User: The target is a PqqD family protein from Nitrososphaerota: MEEVRLKRRGALFKDEEGGLLLVNDDNQAFKVDEVVAYIWSICDGKTVNEVVMEFAKISNVEADEVRQPLMSLLEKLRSVSLIE

The starting binder is a nanobody: QVQLQESGGGLVQAGGSLRLSCAASERISSLLSVGWYRQAPGKEREFVATIASDGSTSYADSVKGRFTISRDNAKNTVYLQMNSLKPEDTAVYYCAAWELSGLTLRLYWGQGTQVTVSS

A model of the two together, with the target as the first chain:
Amino acid sequence: MEEVRLKRRGALFKDEEGGLLLVNDDNQAFKVDEVVAYIWSICDGKTVNEVVMEFAKISNVEADEVRQPLMSLLEKLRSVSLIE
Amino acid sequence: QVQLQESGGGLVQAGGSLRLSCAASERISSLLSVGWYRQAPGKEREFVATIASDGSTSYADSVKGRFTISRDNAKNTVYLQMNSLKPEDTAVYYCAAWELSGLTLRLYWGQGTQVTVSS
């Protein structure tokens, strides 16, 4: 199985109301919650499976249950240039 | 917000069968995975089974071969068929679902349904 390691793109900011924004390298801003900001922040240099295992542990759920949700989130992040 | 409603629990003798249902307020095709957990008195909640949006399934070792998870998108419901029930299967069974809405990832839990297996 090929192990592709994720690369984080863009930056995390807080707006004036304390909300979280991820801004990609094309200056497009996306509102995110703390969970998504966390996943984005920890994913750099990791495989998808490593992100899944780490998140399942902190969320106290089984990795197999969260695998598809996280894969879908990571694909959305890739589609808006917040990871590669 | 996703609301989950479990049903189908009850009292059954060892060796019997039950089918649990989890009805979702959102279309289950838009949920990324739906699963079942259980909690017996004095124990931690444990994983039982999950079905992902692509239809793939996973089971805890303790229930493999006896339990089957399935879904019916038209009825917006996920089922847990429990066969060859044992007293150790006695627990409250919870439905759980993951939703991704935009860039927001959320986990929802149902209220639980009691399953009691007598010897």
């Amino acid at each position: 199985m090929e192990e592709v390691r994720l690369k984080r793109r863009g930056a995390l900011f807080k707006d004036e109301e304390g909300g979280l924004l991820l801004v990609n390298d094309d200056n497009q801003a996306f509102k995110v919650d703390e969970v998504v900001a966390y996943i984005w922040s920890i994913c750099d240099g990791k495989t998808v499976n490593e992100v899944v295992m780490e998140f399942a542990k902190i969320s106290n759920v089984e990795a197999d249950e969260v695998r598809q949700p996280l894969m879908s989130l990571l694909e959305k992040l890739r589609s808006v240039s917040l990871i590669e | 917000q996703v609301q989950l409603q479990e049903s189908g629990g009850g009292l059954v003798q060892a060796g019997g069968s039950l089918r649990l249902s989890c009805a979702a307020s959102e279309r289950i095709s838009s949920l990324l995975s739906v699963g079942w957990y259980r909690q017996a008195p004095g124990k931690e909640r444990e994983f039982v089974a999950t079905i992902a949006s692509d239809g793939s399934t996973s089971y805890a070792d303790s229930v493999k071969g006896r339990f089957t998870i399935s879904r019916d998108n038209a009825k917006n419901t996920v089922y847990l068929q429990m066969n060859s029930l044992k007293p150790e299967d006695t627990a409250v069974y919870y439905c759980a679902a993951w939703e991704l809405s935009g860039l927001t990832l959320r986990l929802y839990w149902g209220q639980g349904t009691q399953v009691t297996v007598s010897s």

Where do they meet?

Reply: Mainly along the target's helical stretch from Asp64 to Leu77, which mixes charged, polar and hydrophobic side chains, and at the neighbouring segment from Phe30 to Val35. All structures and binding outcomes here are computed predictions, not experimental measurements. Numbering runs sequentially along each chain, without an antibody scheme.

User: Binder Glu99, in CDR3, has no stable contact with the target. What does E99L do?

Reply: The variant ranks about level with the starting design, which stays the current lead. Leucine makes no lasting contact either, which probably explains the indifference.

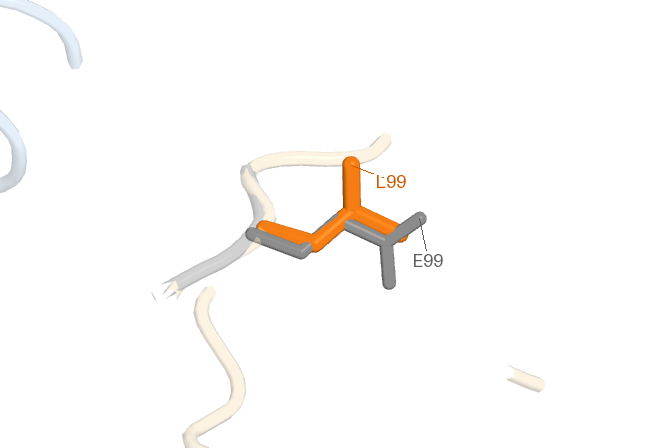
E99L, with no target residue near enough to draw; close-ups show the old side chain in gray, the new in orange and target residues in blue. Each close-up shows one of several predicted models, with close polar atoms joined by dashes; the text follows the consensus of the predictions, so the two can differ.

User: Binder Leu32 in CDR1 rests against target Pro69 and Ser72, and Thr104 in CDR3 against target Asp33. What about L32P with T104E?

Reply: The pair outperforms the start in silico and becomes the current lead. Pro32 keeps the same partners, while Glu104 reaches target Val32 as well as Asp33. Elsewhere, binder Leu105 gains target Pro69, and binder Ser33 loses its hydrogen bond to the backbone of target Glu65. Neither mutation can be credited alone.

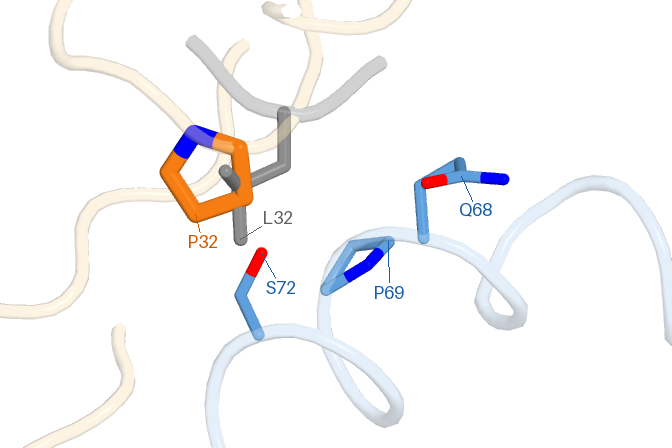
L32P beside target Gln68, Pro69 and Ser72.

User: Binder Ser58 in CDR2 hydrogen-bonds to target Asp64, and Glu104 lies against target Val32 and Asp33. How do S58G and E104S fare together?

Reply: They rank worse and are dropped. Gly58 only grazes Asp64, while Ser104 hydrogen-bonds to Asp33 but leaves Val32. The new bond may not repay the combined losses.

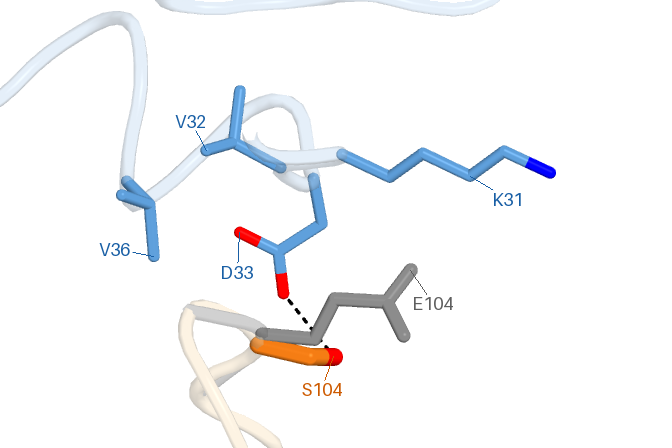
E104S with target Lys31, Val32, Asp33 and Val36.

User: Next to Glu104, binder Leu105 touches target Pro69 and bonds through its backbone to target Asp33. What follows from E104D with L105I?

Reply: This variant is far inferior by the score. It has no reliable placement on the target, so its contacts are unknown. A shorter acid or a branch closer to the backbone might spoil the loop's fit, but the effects cannot be separated.

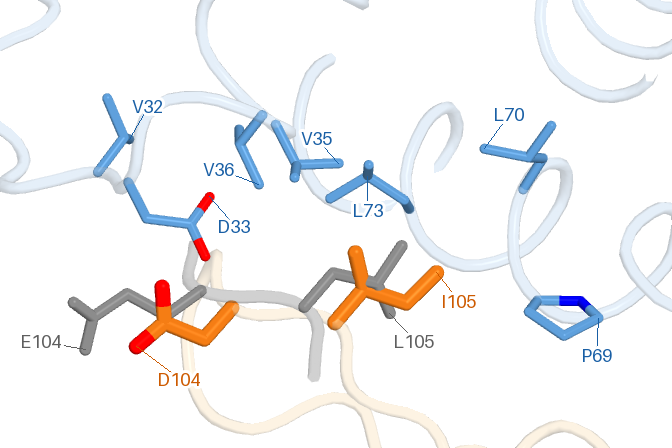
L105I and E104D with target residues including Val32, Asp33, Val35 and Pro69.

User: Binder Leu103 sits among target Phe30, Val32, Lys76 and Leu77. What happens with L103E?

Reply: It is predicted to weaken binding greatly, and no trustworthy bound arrangement emerges. Despite the nearby lysine, this patch is mostly hydrophobic, so burying a carboxylate there probably costs too much.

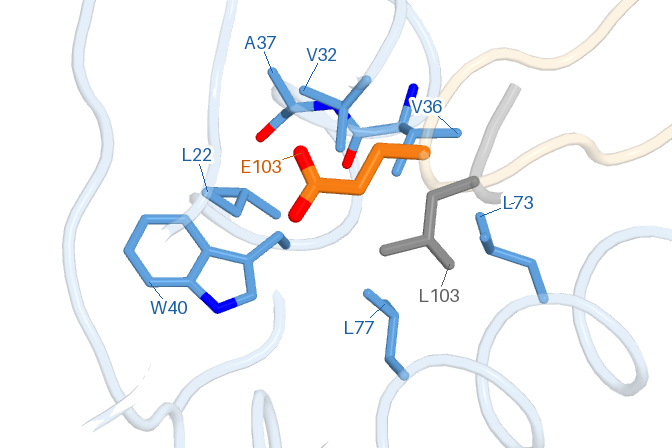
L103E laid onto the earlier design's pose, with target residues including Val32, Leu73 and Leu77.

User: And L105K, at the binder leucine that meets target Asp33 and Pro69?

Reply: It underperforms badly in silico, and the nanobody cannot be placed with confidence. Lysine could in principle keep the backbone hydrogen bond, so the likelier problem is a charge on a nonpolar surface.

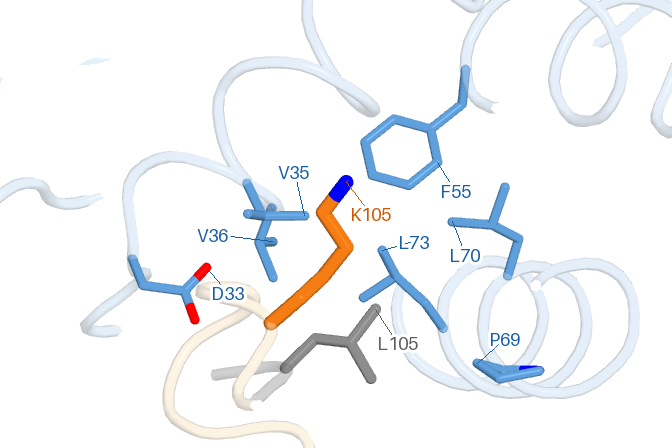
L105K overlaid on the earlier design's pose, with target residues including Asp33, Val35 and Pro69.

User: What does S58G do alone, given that serine's hydrogen bond to target Asp64?

Reply: The ranking hardly moves, and the current lead stays. Glycine makes no persistent contact, so the bond appears dispensable here, perhaps because water can replace it.

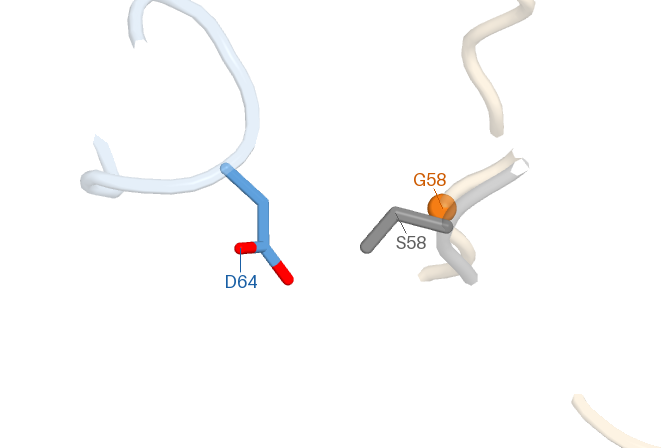
S58G beside target Asp64.

User: Binder Leu107 in CDR3 has no regular partner on the target. How does L107R do?

Reply: It ranks better and is carried forward. Arg107 forms a salt bridge with target Glu65, and binder Ser33 regains its bond to that residue's backbone. Binder Trp98 also recovers contact with target Phe55, while binder Pro32 leaves target Ser72. The gain plausibly comes from a long, positive side chain reaching an acid that leucine cannot use.

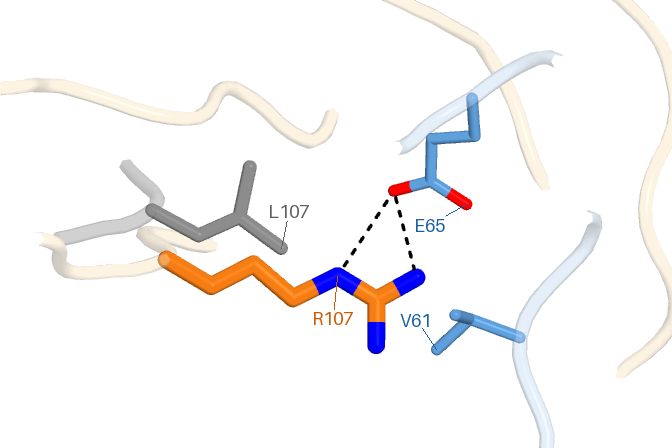
L107R with target Val61 and Glu65.

User: Binder Glu104 still lies against target Val32 and Asp33. What about E104S alone?

Reply: It is essentially tied with the current lead, so glutamate stays. Serine exchanges that packing for a hydrogen bond to Asp33, apparently an even trade. Thus S58G and E104S each look neutral although the pair ranks worse, with the caveat that this variant also carries Arg107.

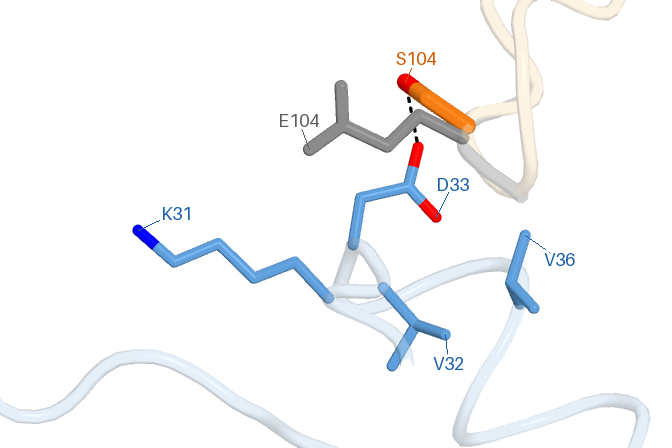
E104S near target Lys31, Val32, Asp33 and Val36.

User: Binder Leu31 in CDR1 makes no consistent target contact. What is the effect of L31F?

Reply: The variant is inferior by the score. Phenylalanine finds no partner either, and binder Gly102 even gains a backbone hydrogen bond to target Lys76. The contacts do not explain the decline.

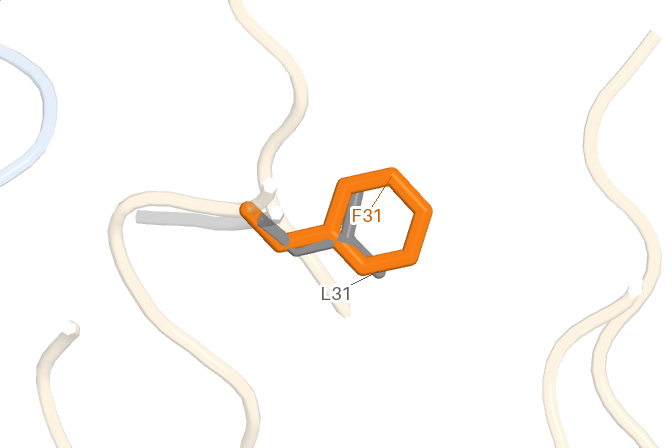
L31F, with no target residue close enough to show.

User: With Arg107 present, binder Ser58 still bonds to target Asp64. How does S58G compare now?

Reply: Predicted binding is about unchanged, and serine is retained. Gly58 just brushes Asp64, while binder Thr50 comes into contact with that aspartate, possibly compensating.

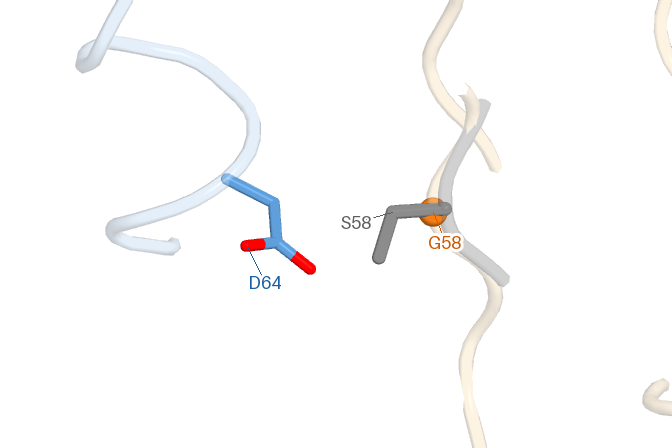
S58G and target Asp64.

User: What about L103I, where the binder's leucine contacts target Phe30, Val32, Lys76 and Leu77?

Reply: It ranks far worse, with no dependable model of the complex. Isoleucine is just as hydrophobic but branches nearer the backbone. Together with L103E, this suggests that the patch selects for shape as well as nonpolar character.

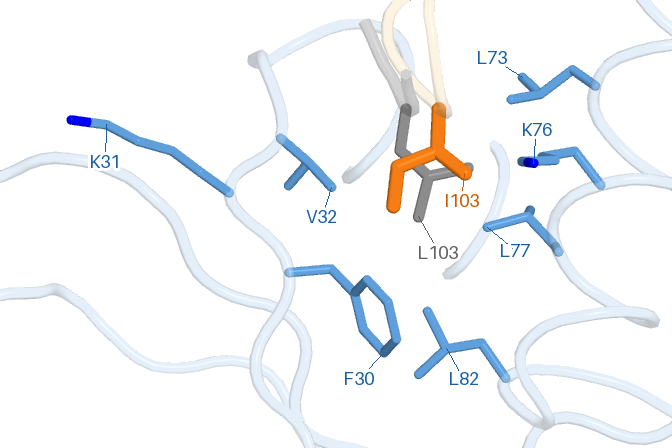
L103I among target residues including Phe30, Val32, Lys76 and Leu77.

User: Binder Asp54 in CDR2 skims target Gln68, and Glu104 meets target Val32 and Asp33. What do D54N and E104N give?

Reply: Together they underperform by a wide margin in silico. Asn54 still only skims Gln68. Asn104 hydrogen-bonds to the backbone of Asp33, while binder Leu105 loses both its own backbone bond to Asp33 and its contact with target Val35. Disturbing Leu105 is a plausible cause, though D54N may contribute.

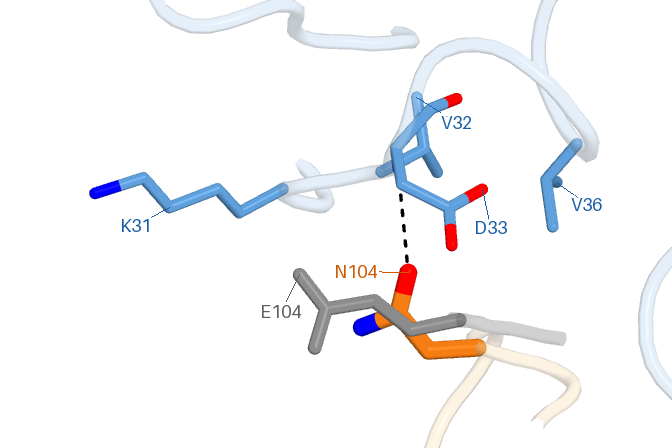
E104N with target Lys31, Val32, Asp33 and Val36.

User: Binder Trp98 in CDR3 covers target Phe55, Glu65, Val66 and Pro69, and hydrogen-bonds to Glu65. How does W98Q fare?

Reply: It is predicted to weaken binding sharply. Gln98 keeps only Val66 and Pro69, and binder Ser33 and Leu105 both lose touch with Pro69. New hydrogen bonds elsewhere, to target Glu62 and Gln68, seem unable to replace the broad aromatic ring.

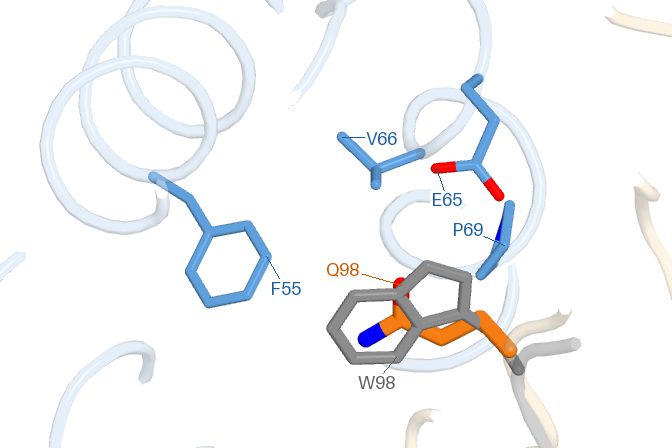
W98Q with target Phe55, Glu65, Val66 and Pro69.

User: Binder Pro32 rests on target Pro69. What does P32T change?

Reply: This variant is superior by the score and becomes the current lead. Thr32 touches the same proline. Binder Tyr37 gains a hydrogen bond to the backbone of target Glu62, and binder Gly102 a backbone bond to target Lys76. Meanwhile, binder Trp98 loses its bond to target Glu65, and binder Leu105 leaves Pro69. Releasing proline's backbone constraint may let the loops settle differently.

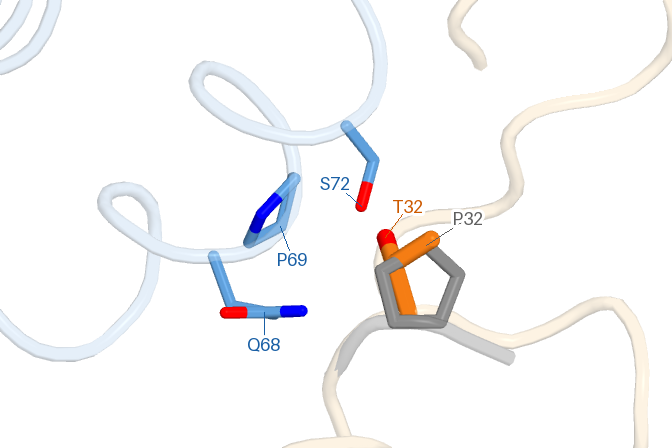
P32T beside target Gln68, Pro69 and Ser72.

User: Binder Gly102 has that bond to target Lys76, and Arg107 pairs with target Glu65. What about G102Y with R107G?

Reply: The combination ranks far worse and yields no credible bound position. Glycine at 107 cannot make the salt bridge, and tyrosine at 102 may crowd or strain the loop. Either or both could be responsible.

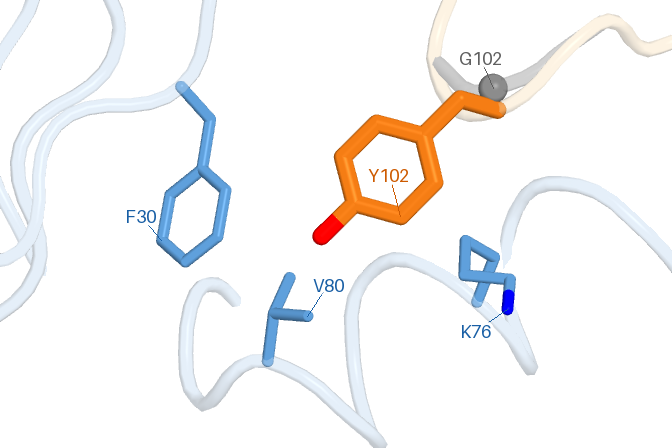
G102Y with target Phe30, Lys76 and Val80.

User: Binder Thr32 touches target Pro69, and Ser58 bonds to target Asp64. How do T32L and S58G do together?

Reply: They are far inferior by the score. Leu32 contacts target Pro69 and Ser72, Gly58 lets go of Asp64, and binder Ser53 gains a hydrogen bond to target Gln68. Because S58G alone is neutral in earlier leads, suspicion falls on the bulkier leucine, although a joint effect remains possible.

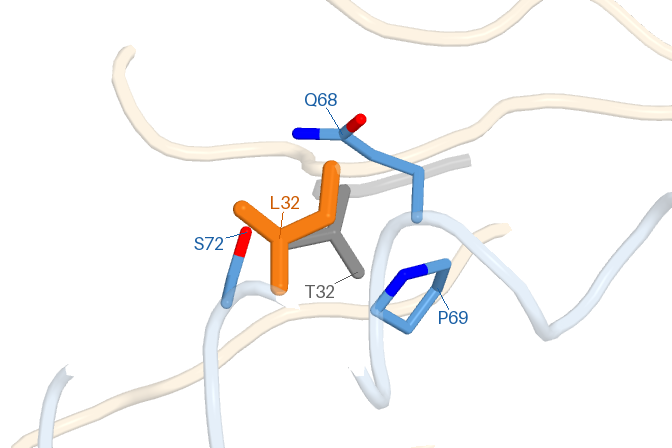
T32L beside target Gln68, Pro69 and Ser72.

User: Which design is best overall, and what does this target want from a binder?

Reply: The best carries L32T, T104E and L107R relative to the start. It ranks far better than that design, and its interface is predicted with confidence.

Its sequence is: QVQLQESGGGLVQAGGSLRLSCAASERISSLTSVGWYRQAPGKEREFVATIASDGSTSYADSVKGRFTISRDNAKNTVYLQMNSLKPEDTAVYYCAAWELSGLELRRYWGQGTQVTVSS

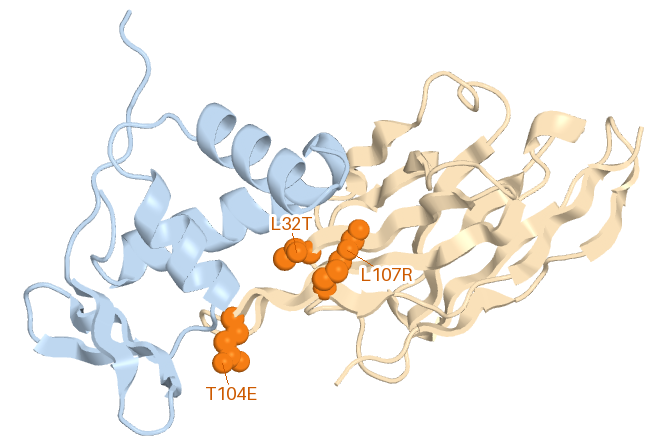
The final complex, with the target pale blue, the binder pale orange and side chains that differ from the start as orange spheres.

The predictions favor an interface carried largely by the binder's CDR3. That means a broad aromatic side chain at 98 over target Phe55, Val66 and Pro69, leucine at 103 against target Phe30, Val32 and Leu77, and leucine at 105 on target Val35 with its backbone bonded to Asp33. Around this core, they favor arginine at 107 to pair with target Glu65, and threonine at 32 beside target Pro69.

Binder position 104 accepts glutamate or serine, and 58 accepts serine or glycine, although changing both together ranks worse. The predictions argue against glutamate or even isoleucine at 103, lysine at 105, glutamine at 98 and phenylalanine at 31. Aspartate or asparagine at 104, isoleucine at 105, tyrosine at 102 and glycine at 107 are also suspect, though the evidence for each comes only from paired mutations.